Q: The target is a phosphotyrosine protein phosphatase I domain-containing protein from a Cytophagaceae bacterium: MKKNILIVCDNNTLYSKLAEAYFKKYAGHWKNIFSAGINIDSVLVSETLKVILAEDNLESTIDYTLKSVKEYNLNSFDYIIALTEQSFNDLKKELPEDRIILVNIETIRGQKMNSLESINDKIKLELFEFVKKGPIKRWLELN

The starting binder is a nanobody, numbered sequentially along its chain: EVQLVESGGGLVQAGGSLRLSCVASGIIISNYAMAWYRQPPGNERDWVATIYRSRMKYADSVKGRFTVSRDNAKNTLYLQMNSLEPEDTATYYCWDIGNQIWGQGTLVTVSS

Predicted starting complex, target first:
């Protein structure tokens, strides 16, 4: 049975959608990948996100509709990945800490991340460290 | 600290041309997707164009008339606007999606 993974950021506009697209490309055969935001904003980013994803031929891999965590049954996910301290803290209000994996994309050792590529690389690396065997290992080998 | 400063707006007659500039500091714009948006008077901001790496995309309303580009050595984003029409009247903003930072905008007024 395929594992269900939810990727969460403060808003479902850029980073959680990017993470969803990359994970679907490399693990979507073995995993069900979803993304959501703690809040839904009216930021008009979908056209820019399509341009970013087109560089890797991923623009058709995701649903560009913004999704709130409130639209999901959070207990139905095998893994929940929070991309920021804020989203992690908000999720802790609803779930035990051991159900949530923090992958902080805002900093590396207190320094702000400086490019989209470095953020995507951190997401890939942290998932590999969390899932040391199986389909995620195959995904990392393709990079 | 990331800052984006737009310039090059002004008053132009229909059919004319303008080039907008957006000078960035605190980031290297080639590491990010950069975009132009515009806000017509009394309306919401509309997407105009995006550049990421070698790929550019335009709103249908400006395709063929506007060109987005950048000069990496000057860390500057450009919007070349040709065949301007009164409907292009708006405040134009550059935007850095990675840091979710807006500039202060530059006003373009196209007179008939």
């Amino acid at each position: 049975m395929k594992k269900n993974i939810l990727i969460v950021c403060d808003n479902n506009t850029l980073y959680s959608k990017l993470a969803e697209a990359y994970f679907k490309k490399y693990a979507g055969h073995w995993k069900n990948i979803f993304s959501a935001g703690i809040n839904i904003d009216s930021v008009l980013v979908s056209e820019t996100l399509k341009v970013i994803l087109a560089e890797d031929n991923l623009e058709s891999t995701i649903d560009y509709t913004l999704k709130s965590v409130k639209e999901y049954n959070l207990n139905s996910f095998d893994y929940i990945i929070a991309l920021t301290e804020q989203s992690f803290n908000d999720l802790k209000k609803e779930l035990p800490e051991d159900r949530i994996i923090l992958v902080n994309i805002e900093t590396i050792r207190g320094q702000k991340m400086n490019s989209l590529e470095s953020i995507n690389d951190k997401i890939k690396l942290e998932l590999f460290e969390f899932v040391k065997k199986g389909p995620i290992k195959r995904w990392l080998e393709l990079n | 600290e990331v800052q984006l400063v737009e310039s090059g707006g002004g008053l132009v007659q229909a059919g004319g041309s303008l080039r907008l500039s957006c000078v960035a500091s605190g980031i290297i714009i080639s590491n990010y997707a950069m975009a132009w948006y515009r806000q017509p008077p009394g309306n919401e901001r509309d997407w105009v164009a995006t550049i990421y790496r070698s790929r550019m995309k335009y709103a249908d309303s400006v395709k063929g008339r506007f060109t987005v580009s950048r000069d990496n050595a000057k860390n500057t984003l450009y919007l070349q606007m040709n065949s301007l029409e009164p409907e292009d009247t708006a405040t134009y903003y550059c935007w850095d999606i990675g840091n979710q930072i807006w500039g202060q905008g530059t006003l373009v007024t196209v007179s008939s």

Where do they meet?

A: The site includes the target's helical stretch from E47 to E55, the loop before it, and residues around L14 and L116. The binder's CDR2 lies against that helix, CDR1 meets target N114 and S115, and CDR3 reaches toward target L14 and Y15. All structures and binding effects here are computed, not measured. Each variant is compared with the reference, the best design so far.

Q: What does Y52F+R53G+G98I do to the binder?

A: It ranks far lower, with no reliable pose. In the reference, CDR2's Y52 rests against target I52, E55 and L116, R53 lies against target E55, and the backbone of CDR3's G98 hydrogen-bonds to target Y15. The three effects cannot be separated.

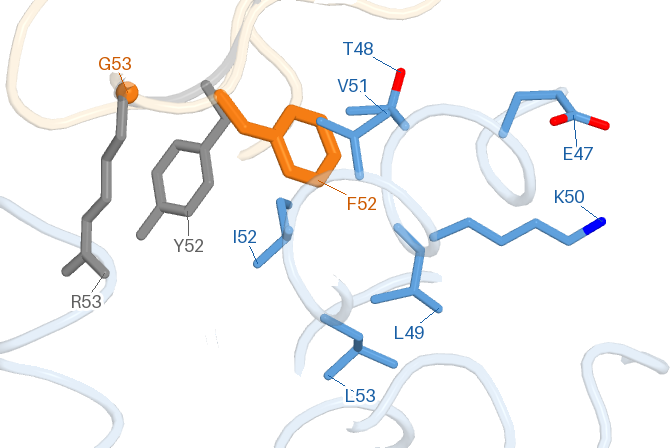
Y52F and R53G overlaid on the reference pose near target V51 and I52, with old side chains gray, new ones orange and target residues blue. In every panel, a dashed line is a polar contact in that particular model; only those that persist from model to model count as bonds in the text.

Q: And K57D, in CDR2?

A: This substitution is predicted to be strongly deleterious, and the binder cannot be placed with confidence. K57 forms a salt bridge with target E47 and touches V51. Aspartate probably turns that attraction into repulsion, even though the target's positive K50 is nearby.

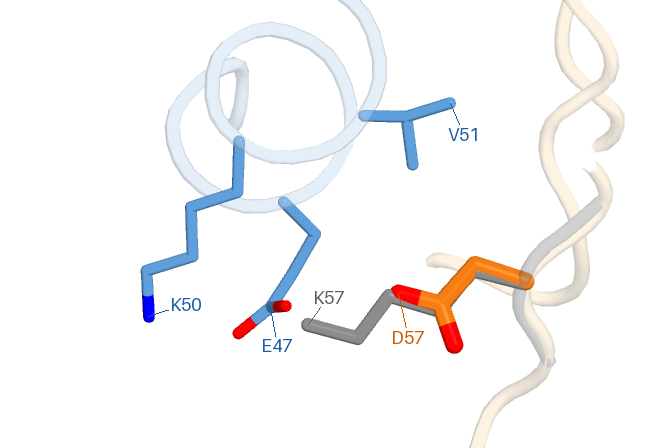
K57D overlaid on the reference pose, with target E47, K50 and V51.

Q: What about R53H+R55M+N99E?

A: It is predicted to impair binding severely, leaving the pose uncertain. Both CDR2 arginines contact target E55, R55 through a salt bridge, while CDR3's N99 hydrogen-bonds to target K112. Removing positive charge beside a glutamate is a plausible cause, though no substitution is isolated.

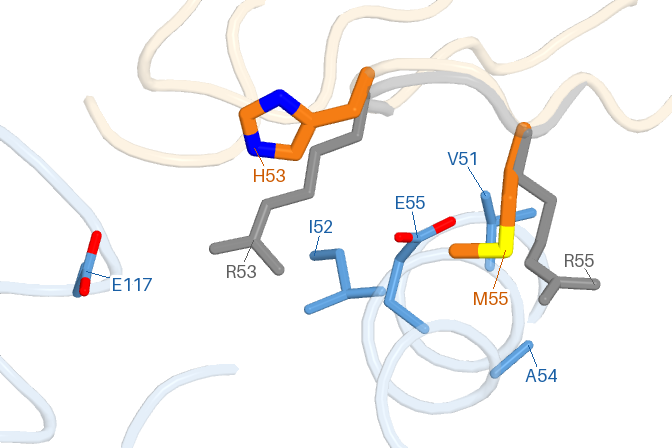
R55M and R53H overlaid on the reference pose, near target A54, E55 and E117.

Q: How does R55L fare alone?

A: It ranks lower. Leucine still touches target A54 and E55, but cannot make arginine's salt bridge to E55 or its hydrogen bond to the A54 backbone. Binder K57 also loses its salt bridge with target E47. Nonpolar contact seems an inadequate replacement here.

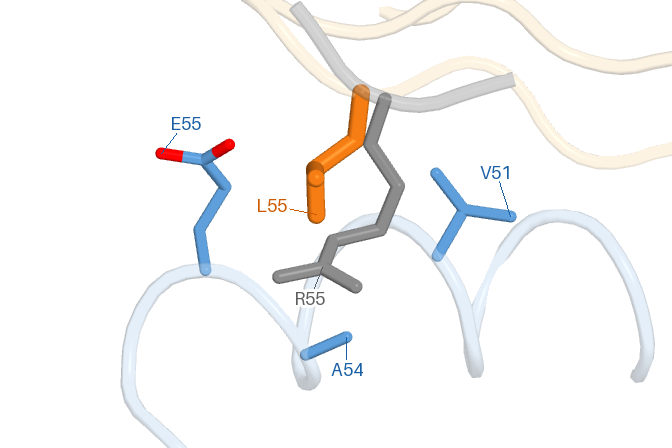
R55L with target V51, A54 and E55.

Q: What happens with Y52R+R53F+I97D?

A: The variant ranks far lower and has no dependable pose. Besides altering CDR2 beside target E55, it replaces CDR3's I97, which nestles among target L14, V45, T48 and I52. Burying a charge there would probably be costly, but either CDR2 substitution could also be responsible.

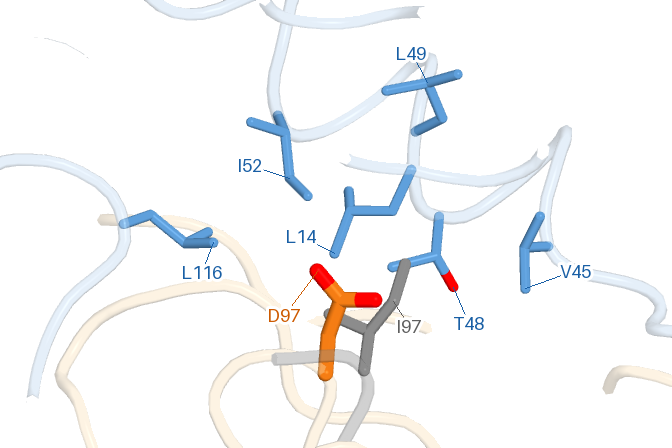
I97D overlaid on the reference pose, among target L14, V45, T48 and I52.

Q: What does N31Y do in CDR1?

A: It is predicted to be neutral, so the reference stays. Tyrosine lies against target S115, as asparagine does. A backbone-to-backbone hydrogen bond with target L116 appears, while binder Y32 stops resting on target N114. The ring seems to offer no net advantage.

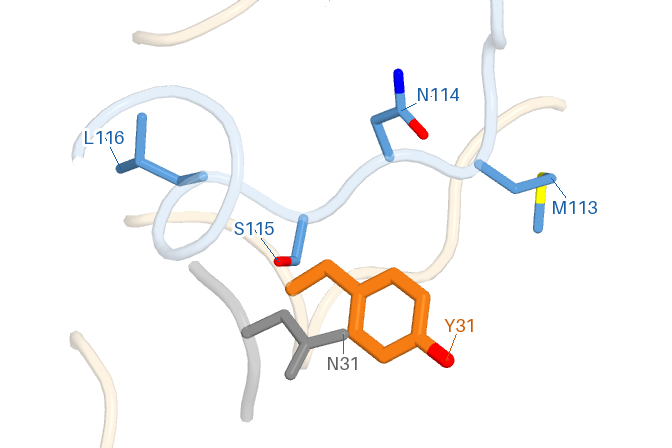
N31Y with target N114, S115 and L116.

Q: And T50V, in CDR2?

A: It is predicted to improve binding and becomes the reference. Valine gives up threonine's hydrogen bond to target T48 but keeps its contact with T48 and V51, and framework Y37 now touches target V43. A similarly shaped, nonpolar side chain may suit this face of the helix, and the hydrogen bond appears dispensable.

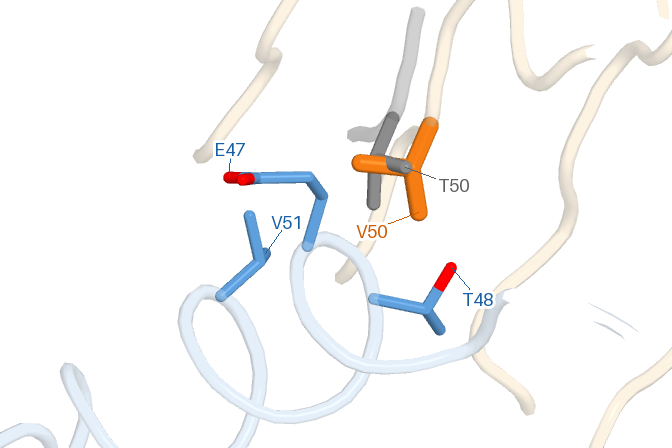
T50V with target E47, T48 and V51.

Q: What about A35V+V50T+G98L, which puts that threonine back?

A: This combination ranks higher and is carried forward. In CDR1, V35 sits against target T48, which alanine only grazes. In CDR3, L98 contacts target L14, Y15 and I119, where glycine makes little contact. T50 regains its hydrogen bond, while binder Y32 loses touch with target L116 and R55 with target V51. Fuller hydrophobic packing probably helps, but no single substitution can be credited.

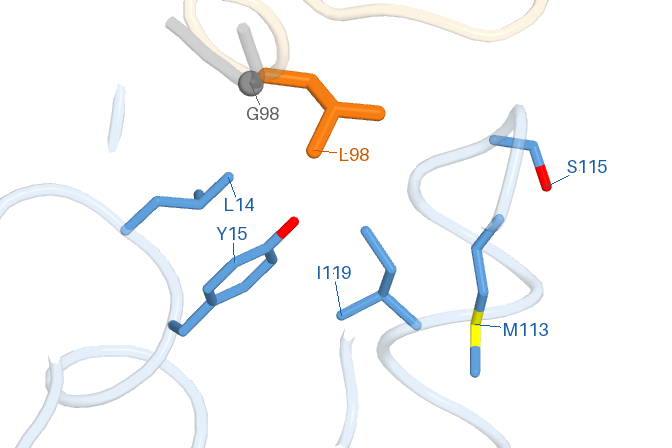
G98L with target L14, Y15 and I119.

Q: How does R53I compare?

A: It is predicted to be highly deleterious, with no trustworthy pose. In the current reference, R53 forms salt bridges with target E55 and E117. Isoleucine cannot pair with either, which suggests that this acidic patch needs a positive partner.

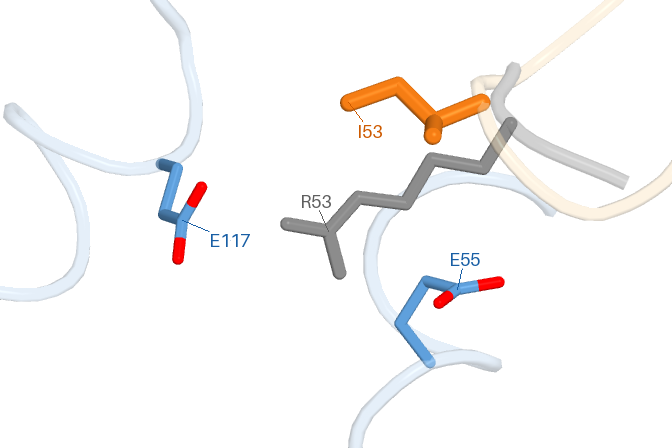
R53I overlaid on the reference pose, with target E55 and E117.

Q: And L98P?

A: It ranks far lower, and the binder's placement becomes uncertain. Proline removes the leucine that reaches target L14, Y15 and I119. Since earlier references hold a pose with glycine here, proline's rigid backbone may also distort CDR3.

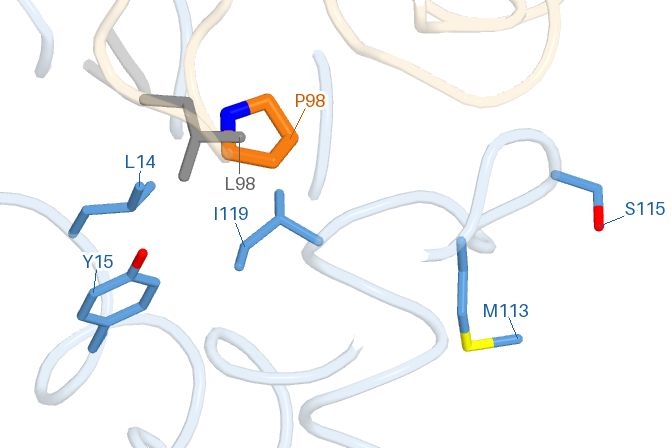
L98P with target L14, Y15 and I119.

Q: What does A33G do in CDR1?

A: It is predicted to impair binding greatly. Alanine's methyl group touches target I52, whereas glycine makes no steady contact. The pose shifts: binder N31 loses target S115 and L116, and Y52 loses L116, although the L98 backbone gains a hydrogen bond to target Y15. The methyl may seat the binder, or glycine may loosen the loop.

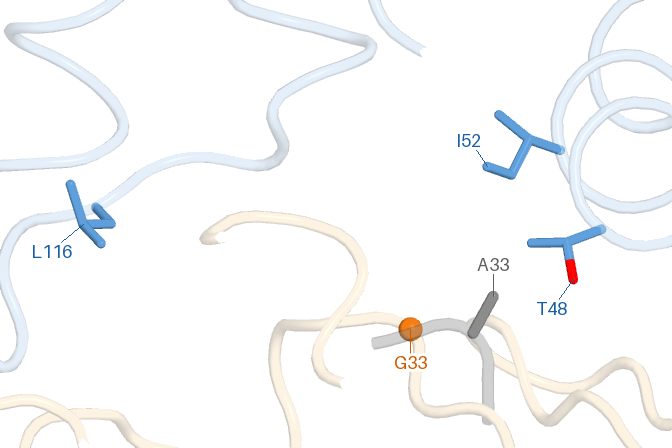
A33G with target T48, I52 and L116.

Q: What about N31G+V35A+L98A?

A: This variant ranks far lower. G31 keeps the backbone hydrogen bond to target L116 but loses asparagine's contacts with N114 and S115. A35 hardly reaches target T48, and A98 only brushes L14 and Y15. Despite some new contacts elsewhere, binder Y37 loses its hydrogen bond to the target L44 backbone, and W95 leaves target V43 and V45. Together, the smaller side chains probably leave the interface underfilled.

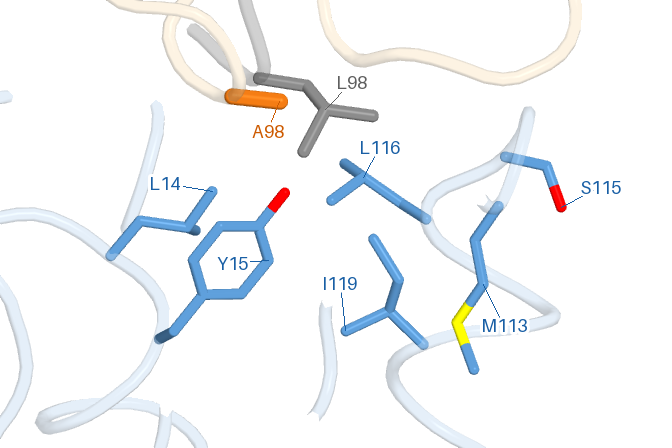
L98A with target L14, Y15 and I119.

Q: How does Y52R fare by itself?

A: It is predicted to be strongly deleterious, and no convincing pose emerges. Although target E55 is close, the tyrosine ring also covers target I52 and L116. Those nonpolar side chains probably suit a ring better than a flexible, charged arginine.

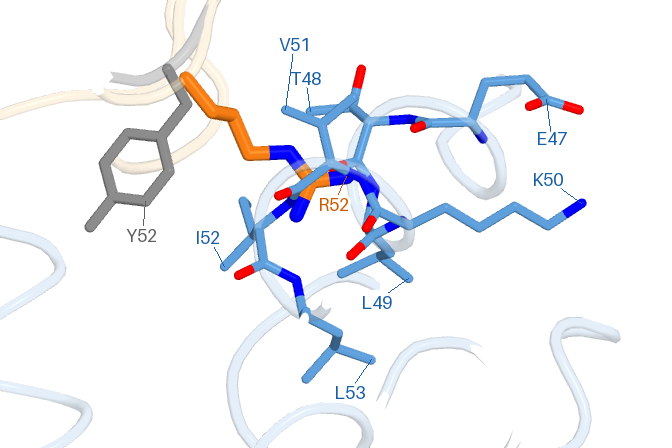
Y52R overlaid on the reference pose, near target T48, V51 and I52.

Q: And Y32D, in CDR1?

A: It is predicted to be beneficial and becomes the reference. Tyrosine lies against target N114 and hydrogen-bonds to its backbone, while aspartate merely skims target L116. CDR3's contacts change too: I97 gains target L116 and loses V45, and L98 leaves target L14 and Y15. These contacts do not clearly explain the gain.

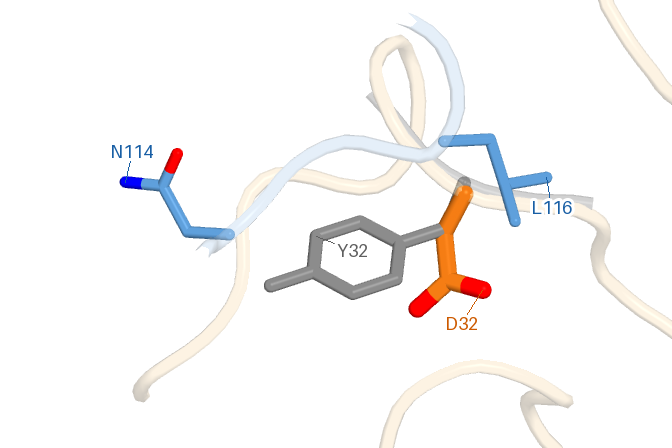
Y32D with target N114 and L116.

Q: What happens with D32F+V35A+Y52F?

A: It ranks far lower. F32 rests on target N114 and S115, A35 loses most contact with target T48, and F52 keeps tyrosine's partners. Binder K57 gains a salt bridge with target E59, but its packing against E47 goes, as does that of W95 against target V43 and I97 against L116. Looser packing may contribute, though the substitutions cannot be judged individually.

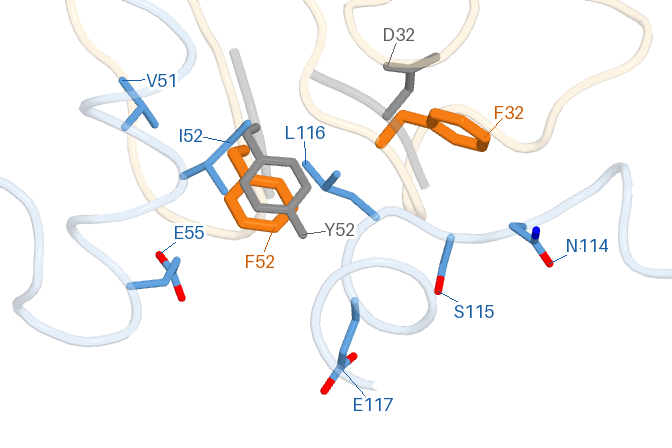
Y52F and D32F with target I52, E55, N114, S115 and L116.

Q: Which design ranks highest overall?

A: The one carrying Y32D+A35V+G98L relative to the start, with T50 restored. It ranks far higher than the starting nanobody, and its interface is predicted with confidence. Its sequence is: EVQLVESGGGLVQAGGSLRLSCVASGIIISNDAMVWYRQPPGNERDWVATIYRSRMKYADSVKGRFTVSRDNAKNTLYLQMNSLEPEDTATYYCWDILNQIWGQGTLVTVSS

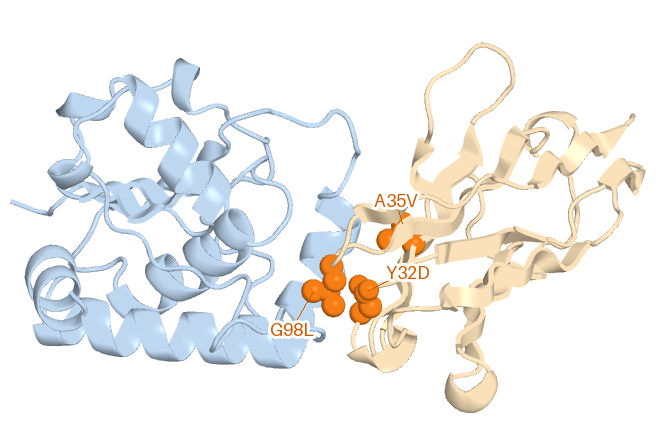
The final complex, with the target pale blue, the binder pale orange and side chains that differ from the start as orange spheres.

Q: What does this target want from a binder?

A: The predictions favor positive charges in CDR2 facing the target's glutamates: R53 with E55 and E117, R55 with E55, and K57 with E47. They also favor nonpolar cover for target T48, I52 and L116, supplied by A33 and the Y52 ring, and probably by V35, I97 and L98, whose benefits are not isolated. Binder Y37 and W95 contact the target's V43 to V45 loop, while N99 and Q100 add hydrogen bonds, but their individual importance is unknown.

Binder position 50 accepts threonine or valine, with valine preferred in the one direct comparison. Position 31 tolerates tyrosine, and position 32 ranks higher with aspartate than with tyrosine. The predictions disfavor aliphatic replacements for the CDR2 arginines, aspartate at 57, arginine at 52, glycine at 33, proline at 98, and shrinking several interface side chains at once.